# Editing a nanobody against a stress-response A/B barrel protein

The starting design is a nanobody of 124 residues that sits with all three of its CDR loops against a helical surface of its target, a stress-response A/B barrel domain-containing protein. Residues are numbered sequentially along each chain, not by an antibody scheme. All structures and binding effects here are computed and would need confirming by experiment.

Target sequence: MILHCVWIRFKATLRPEERAAIYAALAALRDVIPGMVSVSCGPNVSPEGLQGGFLDGFVVTFENADARDRYLVHPDHVAVGKRIVTAAEGGVSGLLVFDLAT

Starting nanobody: QVQLQESGGGLVQAGGSLKLSCTASGLLSGFPYTGWFRQIARKKREFVASIFAYEDKTNYLDSVKGRFIISRDDAKNTLYLQMNSLKPEDTAVYYCAATTNLRGGDRPERYKYWGQGTQVTVSS

Predicted complex (target, then binder):
Amino acid sequence: MILHCVWIRFKATLRPEERAAIYAALAALRDVIPGMVSVSCGPNVSPEGLQGGFLDGFVVTFENADARDRYLVHPDHVAVGKRIVTAAEGGVSGLLVFDLAT
Amino acid sequence: QVQLQESGGGLVQAGGSLKLSCTASGLLSGFPYTGWFRQIARKKREFVASIFAYEDKTNYLDSVKGRFIISRDDAKNTLYLQMNSLKPEDTAVYYCAATTNLRGGDRPERYKYWGQGTQVTVSS
Repeated sequence: MILHCVWIRFKATLRPEERAAIYAALAALRDVIPGMVSVSCGPNVSPEGLQGGFLDGFVVTFENADARDRYLVHPDHVAVGKRIVTAAEGGVSGLLVFDLAT
Repeated sequence: QVQLQESGGGLVQAGGSLKLSCTASGLLSGFPYTGWFRQIARKKREFVASIFAYEDKTNYLDSVKGRFIISRDDAKNTLYLQMNSLKPEDTAVYYCAATTNLRGGDRPERYKYWGQGTQVTVSS
């Protein structure tokens, strides 16, 4: 399995409604992209003070690396990815991505 | 696997124009970065132009700015390079490339998928 972890520094001006809409759109990809085992989105609730400014994020669990690769180039994912990059502080610089193999 | 195929190369006089095309077995619109690189004999591949789809931004090698135009037609699944005011130093094999690396940019080592190349020869 692949856990595709994306930590996000959203812009301070981003409305809560738009953040929720982004997460809903990401979760809905599971209905149209094969091989997405689960999608979890939400705030970073760590009490340890080690967030590095990454206060939001999501995890997509994939069956395997091929499923992750097909997701990355799927047009519907690209559309959601554009919304995320636009909403992130500094664009791509506001993202931290960690793909954990299990 | 995504396969890329270039076309439109050839021989042209200095000052002339050519338009390169690149098609793919998968959707080009699915790649964060698509672009053109060129190789002059026995040298490293040189960045020419790219589209970053996630920010709708284009980037160009300084020496081709204002002469070359990268574009993509998603309905035709085709990436283009319009090359105007060609100079003999533009003579090279031109490659289209694509990657899911969101920091692909002008770095050929970050591009995973490559075409076979098309020769452009600009005569003086």

In CDR1, Leu27 rests on the target's Pro75 and Phe31 on its Val73. In CDR2, Tyr54 lies across the target's Val78, Gly81, Lys82 and Val85, while Glu55 also meets Val85 and Asp56 forms a salt bridge with Lys82. Phe52 of CDR2 joins Leu102 and Arg103 of CDR3 around the target's Val92. Each candidate is made by editing the nanobody and is compared with the best design so far.

## S29L + D56E

The S29L + D56E candidate looks, in prediction, like neither a better nor a worse binder than the starting design. Ser29 grazes the target's Pro75 and Val78, whereas leucine finds no lasting contact. Glu56 keeps the charge of aspartate on a longer side chain, but only brushes Lys82. The salt bridge may therefore be dispensable, unless the edits offset each other. Neither is kept.

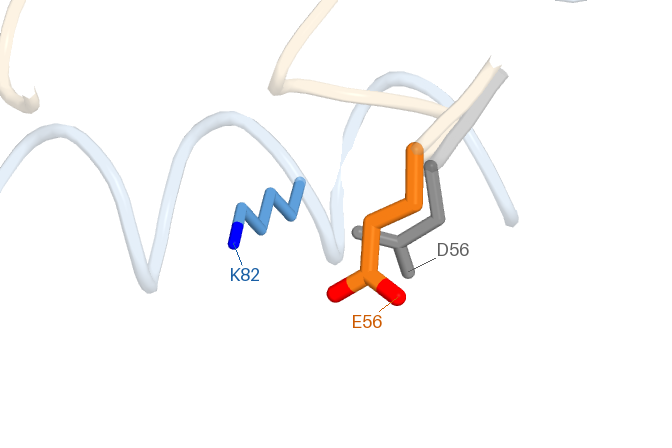
D56E beside the target's Lys82, with the old side chain gray, the new one orange and the target blue. Here and below, any dashes link polar atoms that lie close in one sampled model; the description keeps to bonds found in a majority of the models.

## S29G + F31Q + A53M + E55M

S29G + F31Q + A53M + E55M is a predicted regression from the starting design. The candidate cannot be placed reliably on the target, so its new contacts are unknown. It removes the aromatic ring from the target's Val73 and puts a long methionine where Ala53 sits close to Lys82. Either could be costly, but the edits cannot be judged separately.

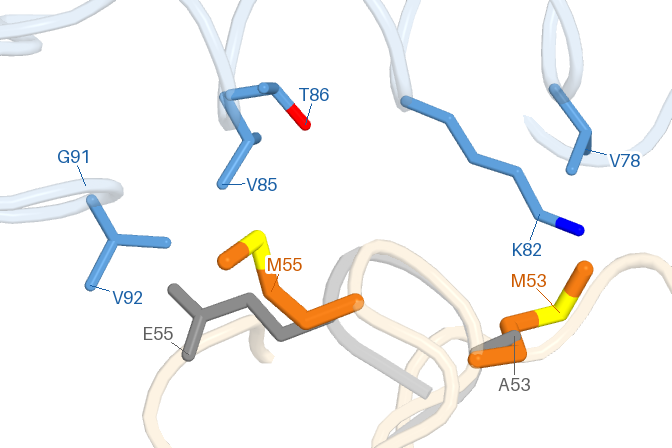
E55M and A53M with the target's Val78, Lys82, Val85 and Val92.

## S29E + F52L + Y54D + D56T

Introduced into the starting design, S29E + F52L + Y54D + D56T produces a large predicted loss in binding, and no dependable pose emerges. CDR2 gives up the rings that meet the target's Val92 and its Val78 to Val85 stretch, along with the salt bridge to Lys82. A short, charged aspartate is plausibly a poor cover for valines, though it is only one suspect.

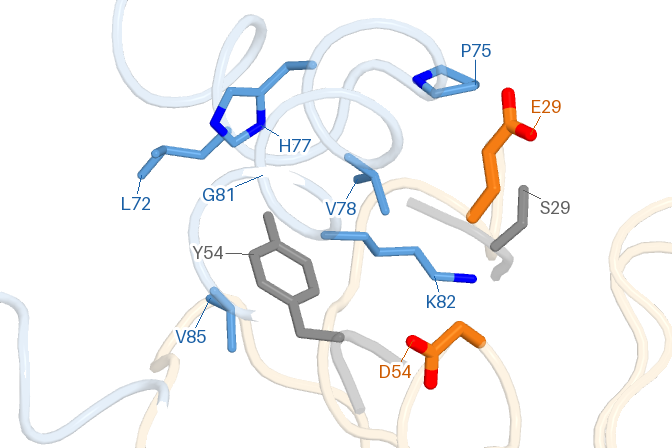
Y54D and S29E, laid onto the earlier design's pose, with target residues including Pro75, Val78, Lys82 and Val85.

## F31Y

If F31Y is tested, it is expected to come out ahead of the starting design. Tyrosine lies against the target's Val73 just as phenylalanine does, preserving the fit of a flat ring on a branched hydrocarbon. Its hydroxyl has no evident partner on the target, so the contacts do not explain the gain. This candidate becomes the best design so far.

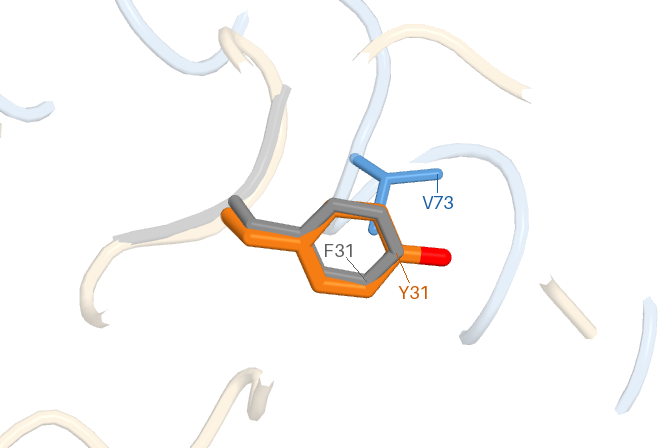
F31Y with the target's Val73.

## Y31D + F52Y

Y31D + F52Y makes predicted binding much weaker and leaves the pose uncertain. One edit puts a carboxylate where a ring covers the target's Val73, and the other adds a hydroxyl to the ring beside Val92. Burying polar groups against valine costs them their contact with water, which could count against either edit.

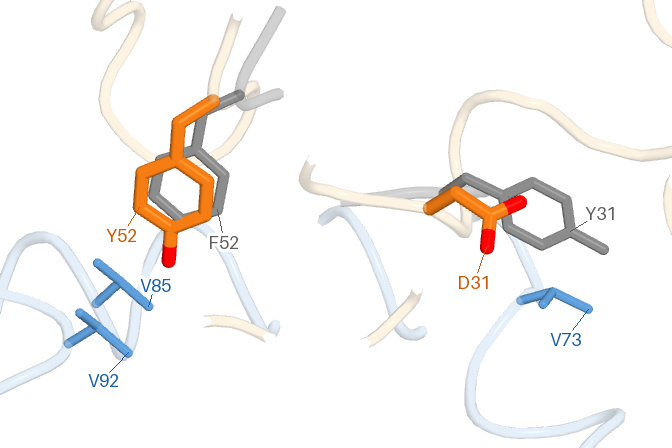
F52Y and Y31D with the target's Val73, Val85 and Val92.

## Y54L + D56F

The Y54L + D56F candidate is modelled as a far worse binder than the best design so far, with no trustworthy placement. Leucine lacks the broad face that Tyr54 presents to the target's helix, and phenylalanine cannot pair with the charge of Lys82. Simply making these positions more hydrophobic does not appear to help.

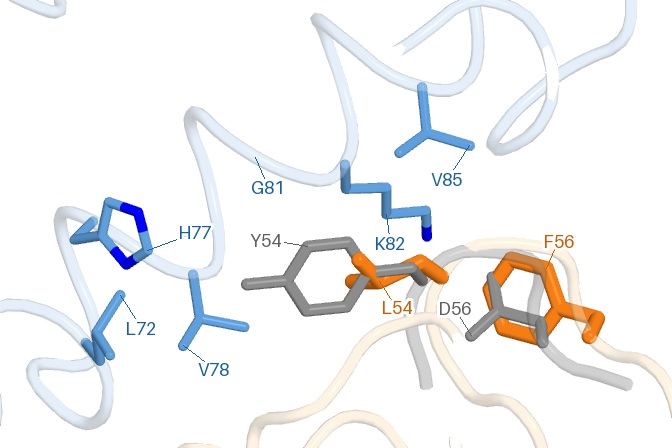
Y54L and D56F with target residues including Val78, Gly81, Lys82 and Val85.

## F52A + A53V + D56F + L102F

F52A + A53V + D56F + L102F is a large predicted regression. Ala52 no longer reaches the target's Val92, although Phe102 keeps hold of it and Glu55 shifts there from Val85. Val53 only skims Lys82, as alanine does, and Phe56 leans on that lysine in place of the salt bridge. The missing ring and the missing charge pair are both reasonable explanations.

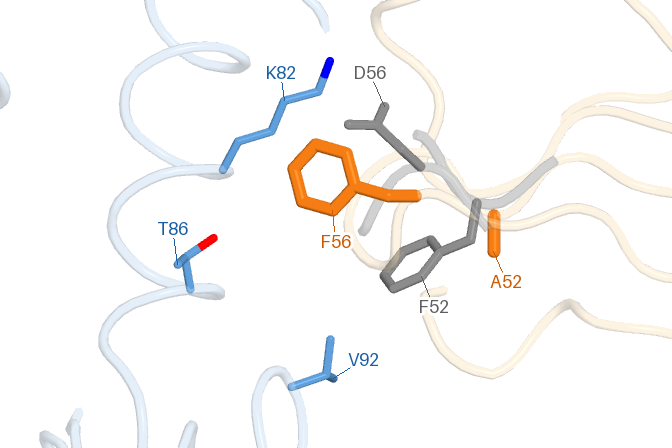
D56F and F52A with the target's Lys82, Thr86 and Val92.

## Y31F + K57S + R107S + P108E

Introduced into the best design so far, Y31F + K57S + R107S + P108E produces a computed loss in binding. Phe31 still meets the target's Val73, while Glu55 loses Val85. Positions 57, 107 and 108 make no sustained contact before or after. Undoing the earlier tyrosine edit may account for the decline, though indirect effects of the others remain possible.

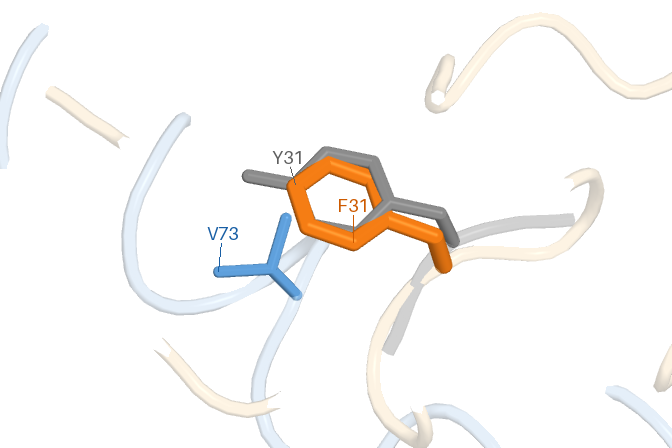
Y31F with the target's Val73.

## Y31V

If Y31V is tested, it is expected to fall far behind the best design so far. Valine is hydrophobic but short, and it fails to hold the target's Val73. Since both phenylalanine and tyrosine make that contact, this single edit suggests that the position needs the reach and area of a ring.

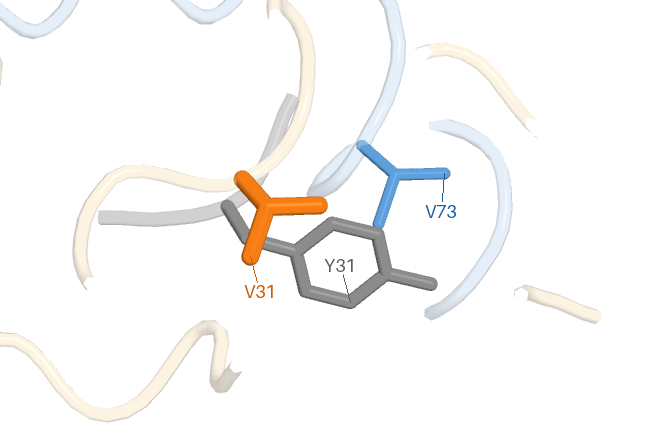
Y31V with the target's Val73.

## G30T

G30T makes predicted binding stronger. Gly30 only grazes the target's Leu72, Val73 and Val78, whereas threonine hydrogen-bonds to the backbone of Val73 and nestles against Val73, Pro75 and Val78. Its hydroxyl and methyl suit a spot where backbone is exposed among nonpolar side chains. These gains apparently outweigh the loosening of Leu27 from Pro75, Phe52 from Val92 and Glu55 from Val85. The edit is carried forward.

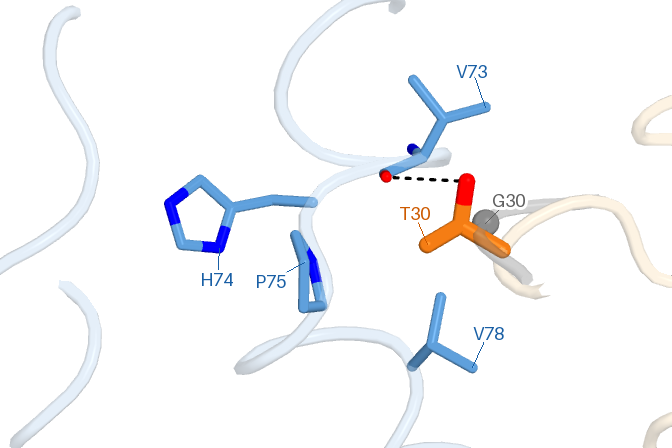
G30T with the target's Val73, His74, Pro75 and Val78.

## Y54S

The Y54S candidate is predicted to be a far worse binder than the best design so far, and its pose is unresolved. Serine is too small to span the target's Val78, Gly81, Lys82 and Val85. Glycine leaves a shallow hollow on a helix that a ring can fill, so Tyr54 probably serves as an anchor.

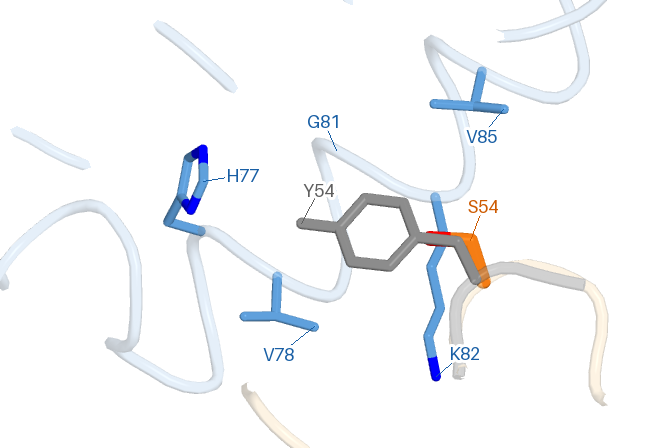
Y54S with the target's His77, Val78, Gly81, Lys82 and Val85.

## L27F

L27F is a predicted regression from the best design so far. Leu27 by now has only a glancing contact with the target's Pro75, and phenylalanine loses even that. So small a change hardly explains the result, although the rigid ring may fit the loop less well.

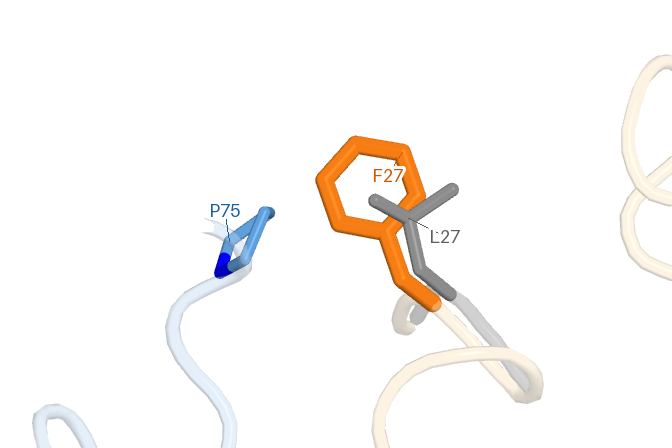
L27F with the target's Pro75.

## L27I

Introduced into the best design so far, L27I produces essentially no net change in predicted binding. Isoleucine brushes the target's Pro75 much as leucine does, suggesting that an aliphatic side chain of this size suffices in this pose. Leu27 stays.

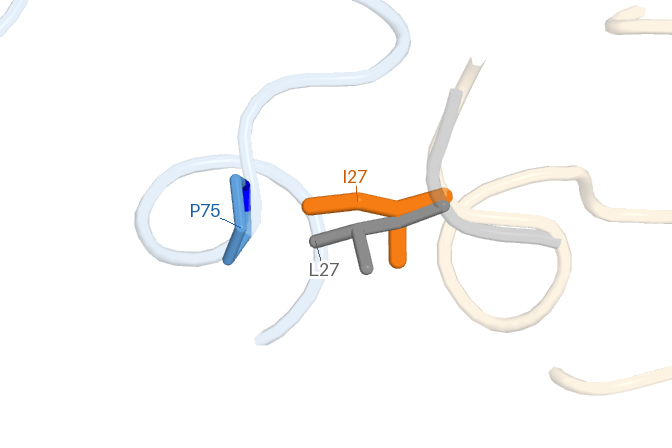
L27I with the target's Pro75.

## A53T + T100V

If A53T + T100V is tested, it is expected to come out ahead of the best design so far. Thr53 keeps alanine's light touch on the target's Lys82 and extends it to Val78. In CDR3, Thr100 skims Leu72 and Val73, and Val100 skims just Val73, with a methyl replacing the hydroxyl beside that nonpolar patch. Phe52 regains Val92 and Glu55 regains Val85, so the benefit may lie in how the loops settle. Both edits are kept, and neither can be credited alone.

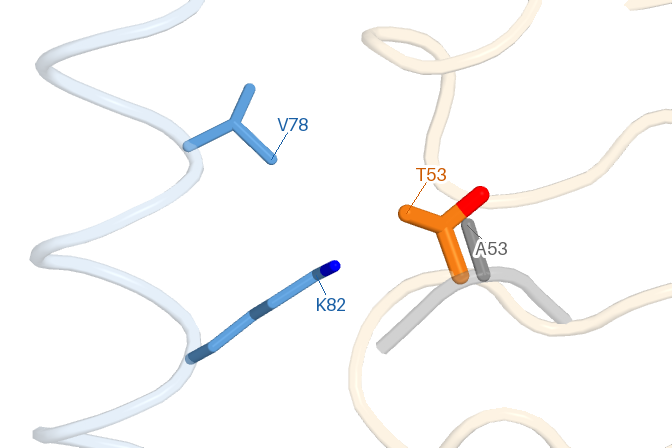
A53T with the target's Val78 and Lys82.

## S29G

S29G makes predicted binding about the same. Glycine gives up serine's marginal contact with the target's Val78, while Leu27 settles back onto Pro75. The serine side chain seems to contribute little, and the best design so far is unchanged.

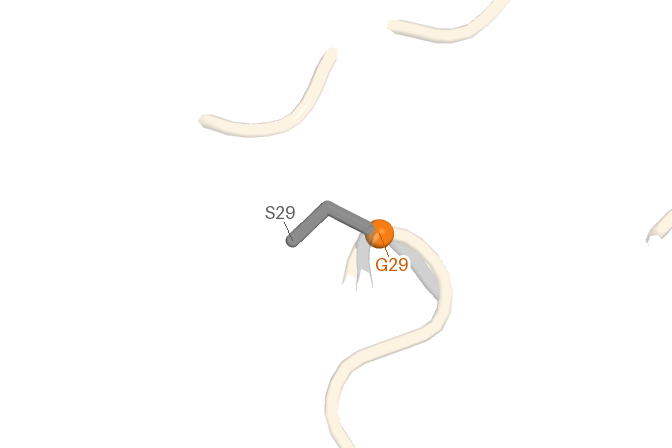
S29G, with no target residue near enough to be drawn.

## L28T + S29G + P32A + G104A

The L28T + S29G + P32A + G104A candidate looks, in prediction, like a better binder than the best design so far. Thr28 comes lightly into contact with the target's Val73, and position 29 shifts there from Val78. Positions 32 and 104 remain without steady partners.

The larger changes involve unedited residues. Leu27 now lies against the target's Asp69, Arg70 and Val73. Thr30 gives up its packing with Val73 and Pro75, and its earlier hydrogen bond to Val73 gives way to one between the two backbones. Adding a glycine and removing a proline may free CDR1 to reshape, although S29G alone brings no gain. All four edits are carried forward.

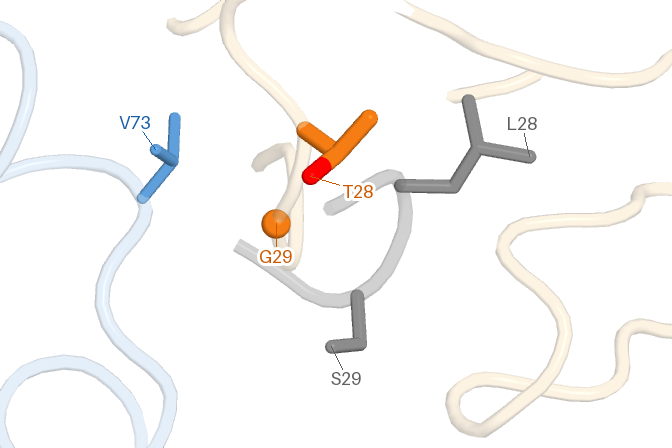
S29G and L28T with the target's Val73, the old binder laid onto the new pose.

## Y54R

Y54R is a large predicted regression from the best design so far. Arginine still reaches the target's Val78, Gly81 and Val85 and adds a hydrogen bond to the backbone of Leu72, but it loses Lys82. A flexible, positive side chain probably suits the neighborhood of that lysine poorly, and the new bond does not compensate.

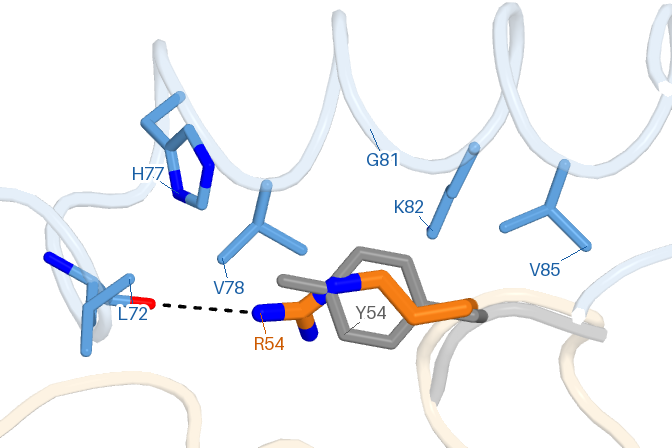
Y54R with target residues including Leu72, Val78, Gly81, Lys82 and Val85.

## G29L

Introduced into the best design so far, G29L produces a large predicted loss in binding. Leucine lacks glycine's faint contact with the target's Val73, Leu27 leaves Asp69 and Val73, and the backbone hydrogen bond of Thr30 disappears. Leucine here appears tolerated in the earlier S29L + D56E candidate, so the need for glycine probably belongs to the reshaped loop.

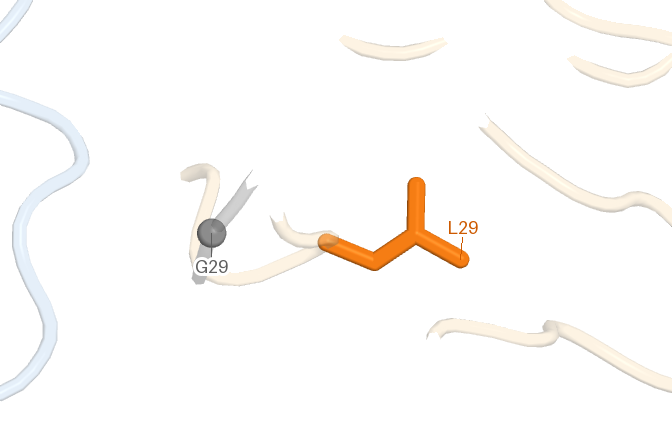
G29L, the old binder laid onto the new pose, with no target residue near enough to be drawn.

## Y54W

If Y54W is tested, it is expected to come out behind the best design so far. Tryptophan retains the target's Val78, Gly81 and Val85 but trades Lys82 for His77. The penalty is smaller than those seen with serine or arginine, which suggests that an aromatic face matters and that tyrosine has the better dimensions.

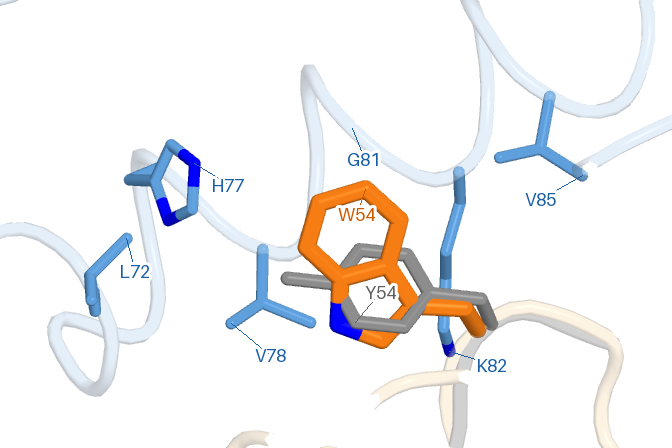
Y54W with target residues including His77, Val78, Gly81, Lys82 and Val85.

## What the target wants from a binder

The best design overall carries L28T + S29G + G30T + F31Y + P32A + A53T + T100V + G104A. It is predicted to bind far better than the starting design, and its interface is modelled with confidence.

Final nanobody: QVQLQESGGGLVQAGGSLKLSCTASGLTGTYAYTGWFRQIARKKREFVASIFTYEDKTNYLDSVKGRFIISRDDAKNTLYLQMNSLKPEDTAVYYCAATVNLRAGDRPERYKYWGQGTQVTVSS

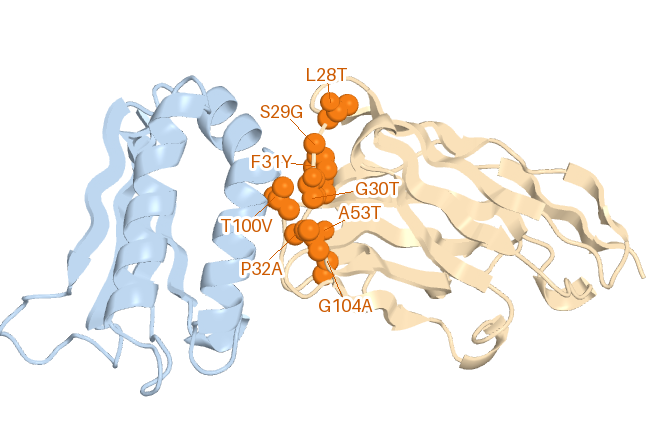
The whole final complex, with the target pale blue, the binder pale orange and the side chains that differ from the start as orange spheres.

The predictions favor aromatic rings on the target's small hydrophobic residues. Tyrosine is the best residue tried both at binder position 54, across Val78, Gly81, Lys82 and Val85, and at position 31, on Val73. Around them, CDR1 does well with threonine at 30, which meets Val78 and the backbone of Val73, and an aliphatic residue at 27, where leucine reaches Asp69, Arg70 and Val73. Glycine at 29 appears to support this arrangement.

The binder's Phe52, Leu102 and Arg103 enclose the target's Val92, its Val100 rests on Leu72, and its Asp56 pairs with Lys82. These positions are never edited alone, so their requirements are less certain, and one candidate loses the salt bridge at no net predicted cost.

The predictions argue against shrinking the rings at 31 and 54, against arginine or tryptophan at 54, against phenylalanine at 27, and against leucine at 29 once CDR1 has reshaped. They favor side chains sized to this helical surface over added bulk or hydrophobicity for its own sake.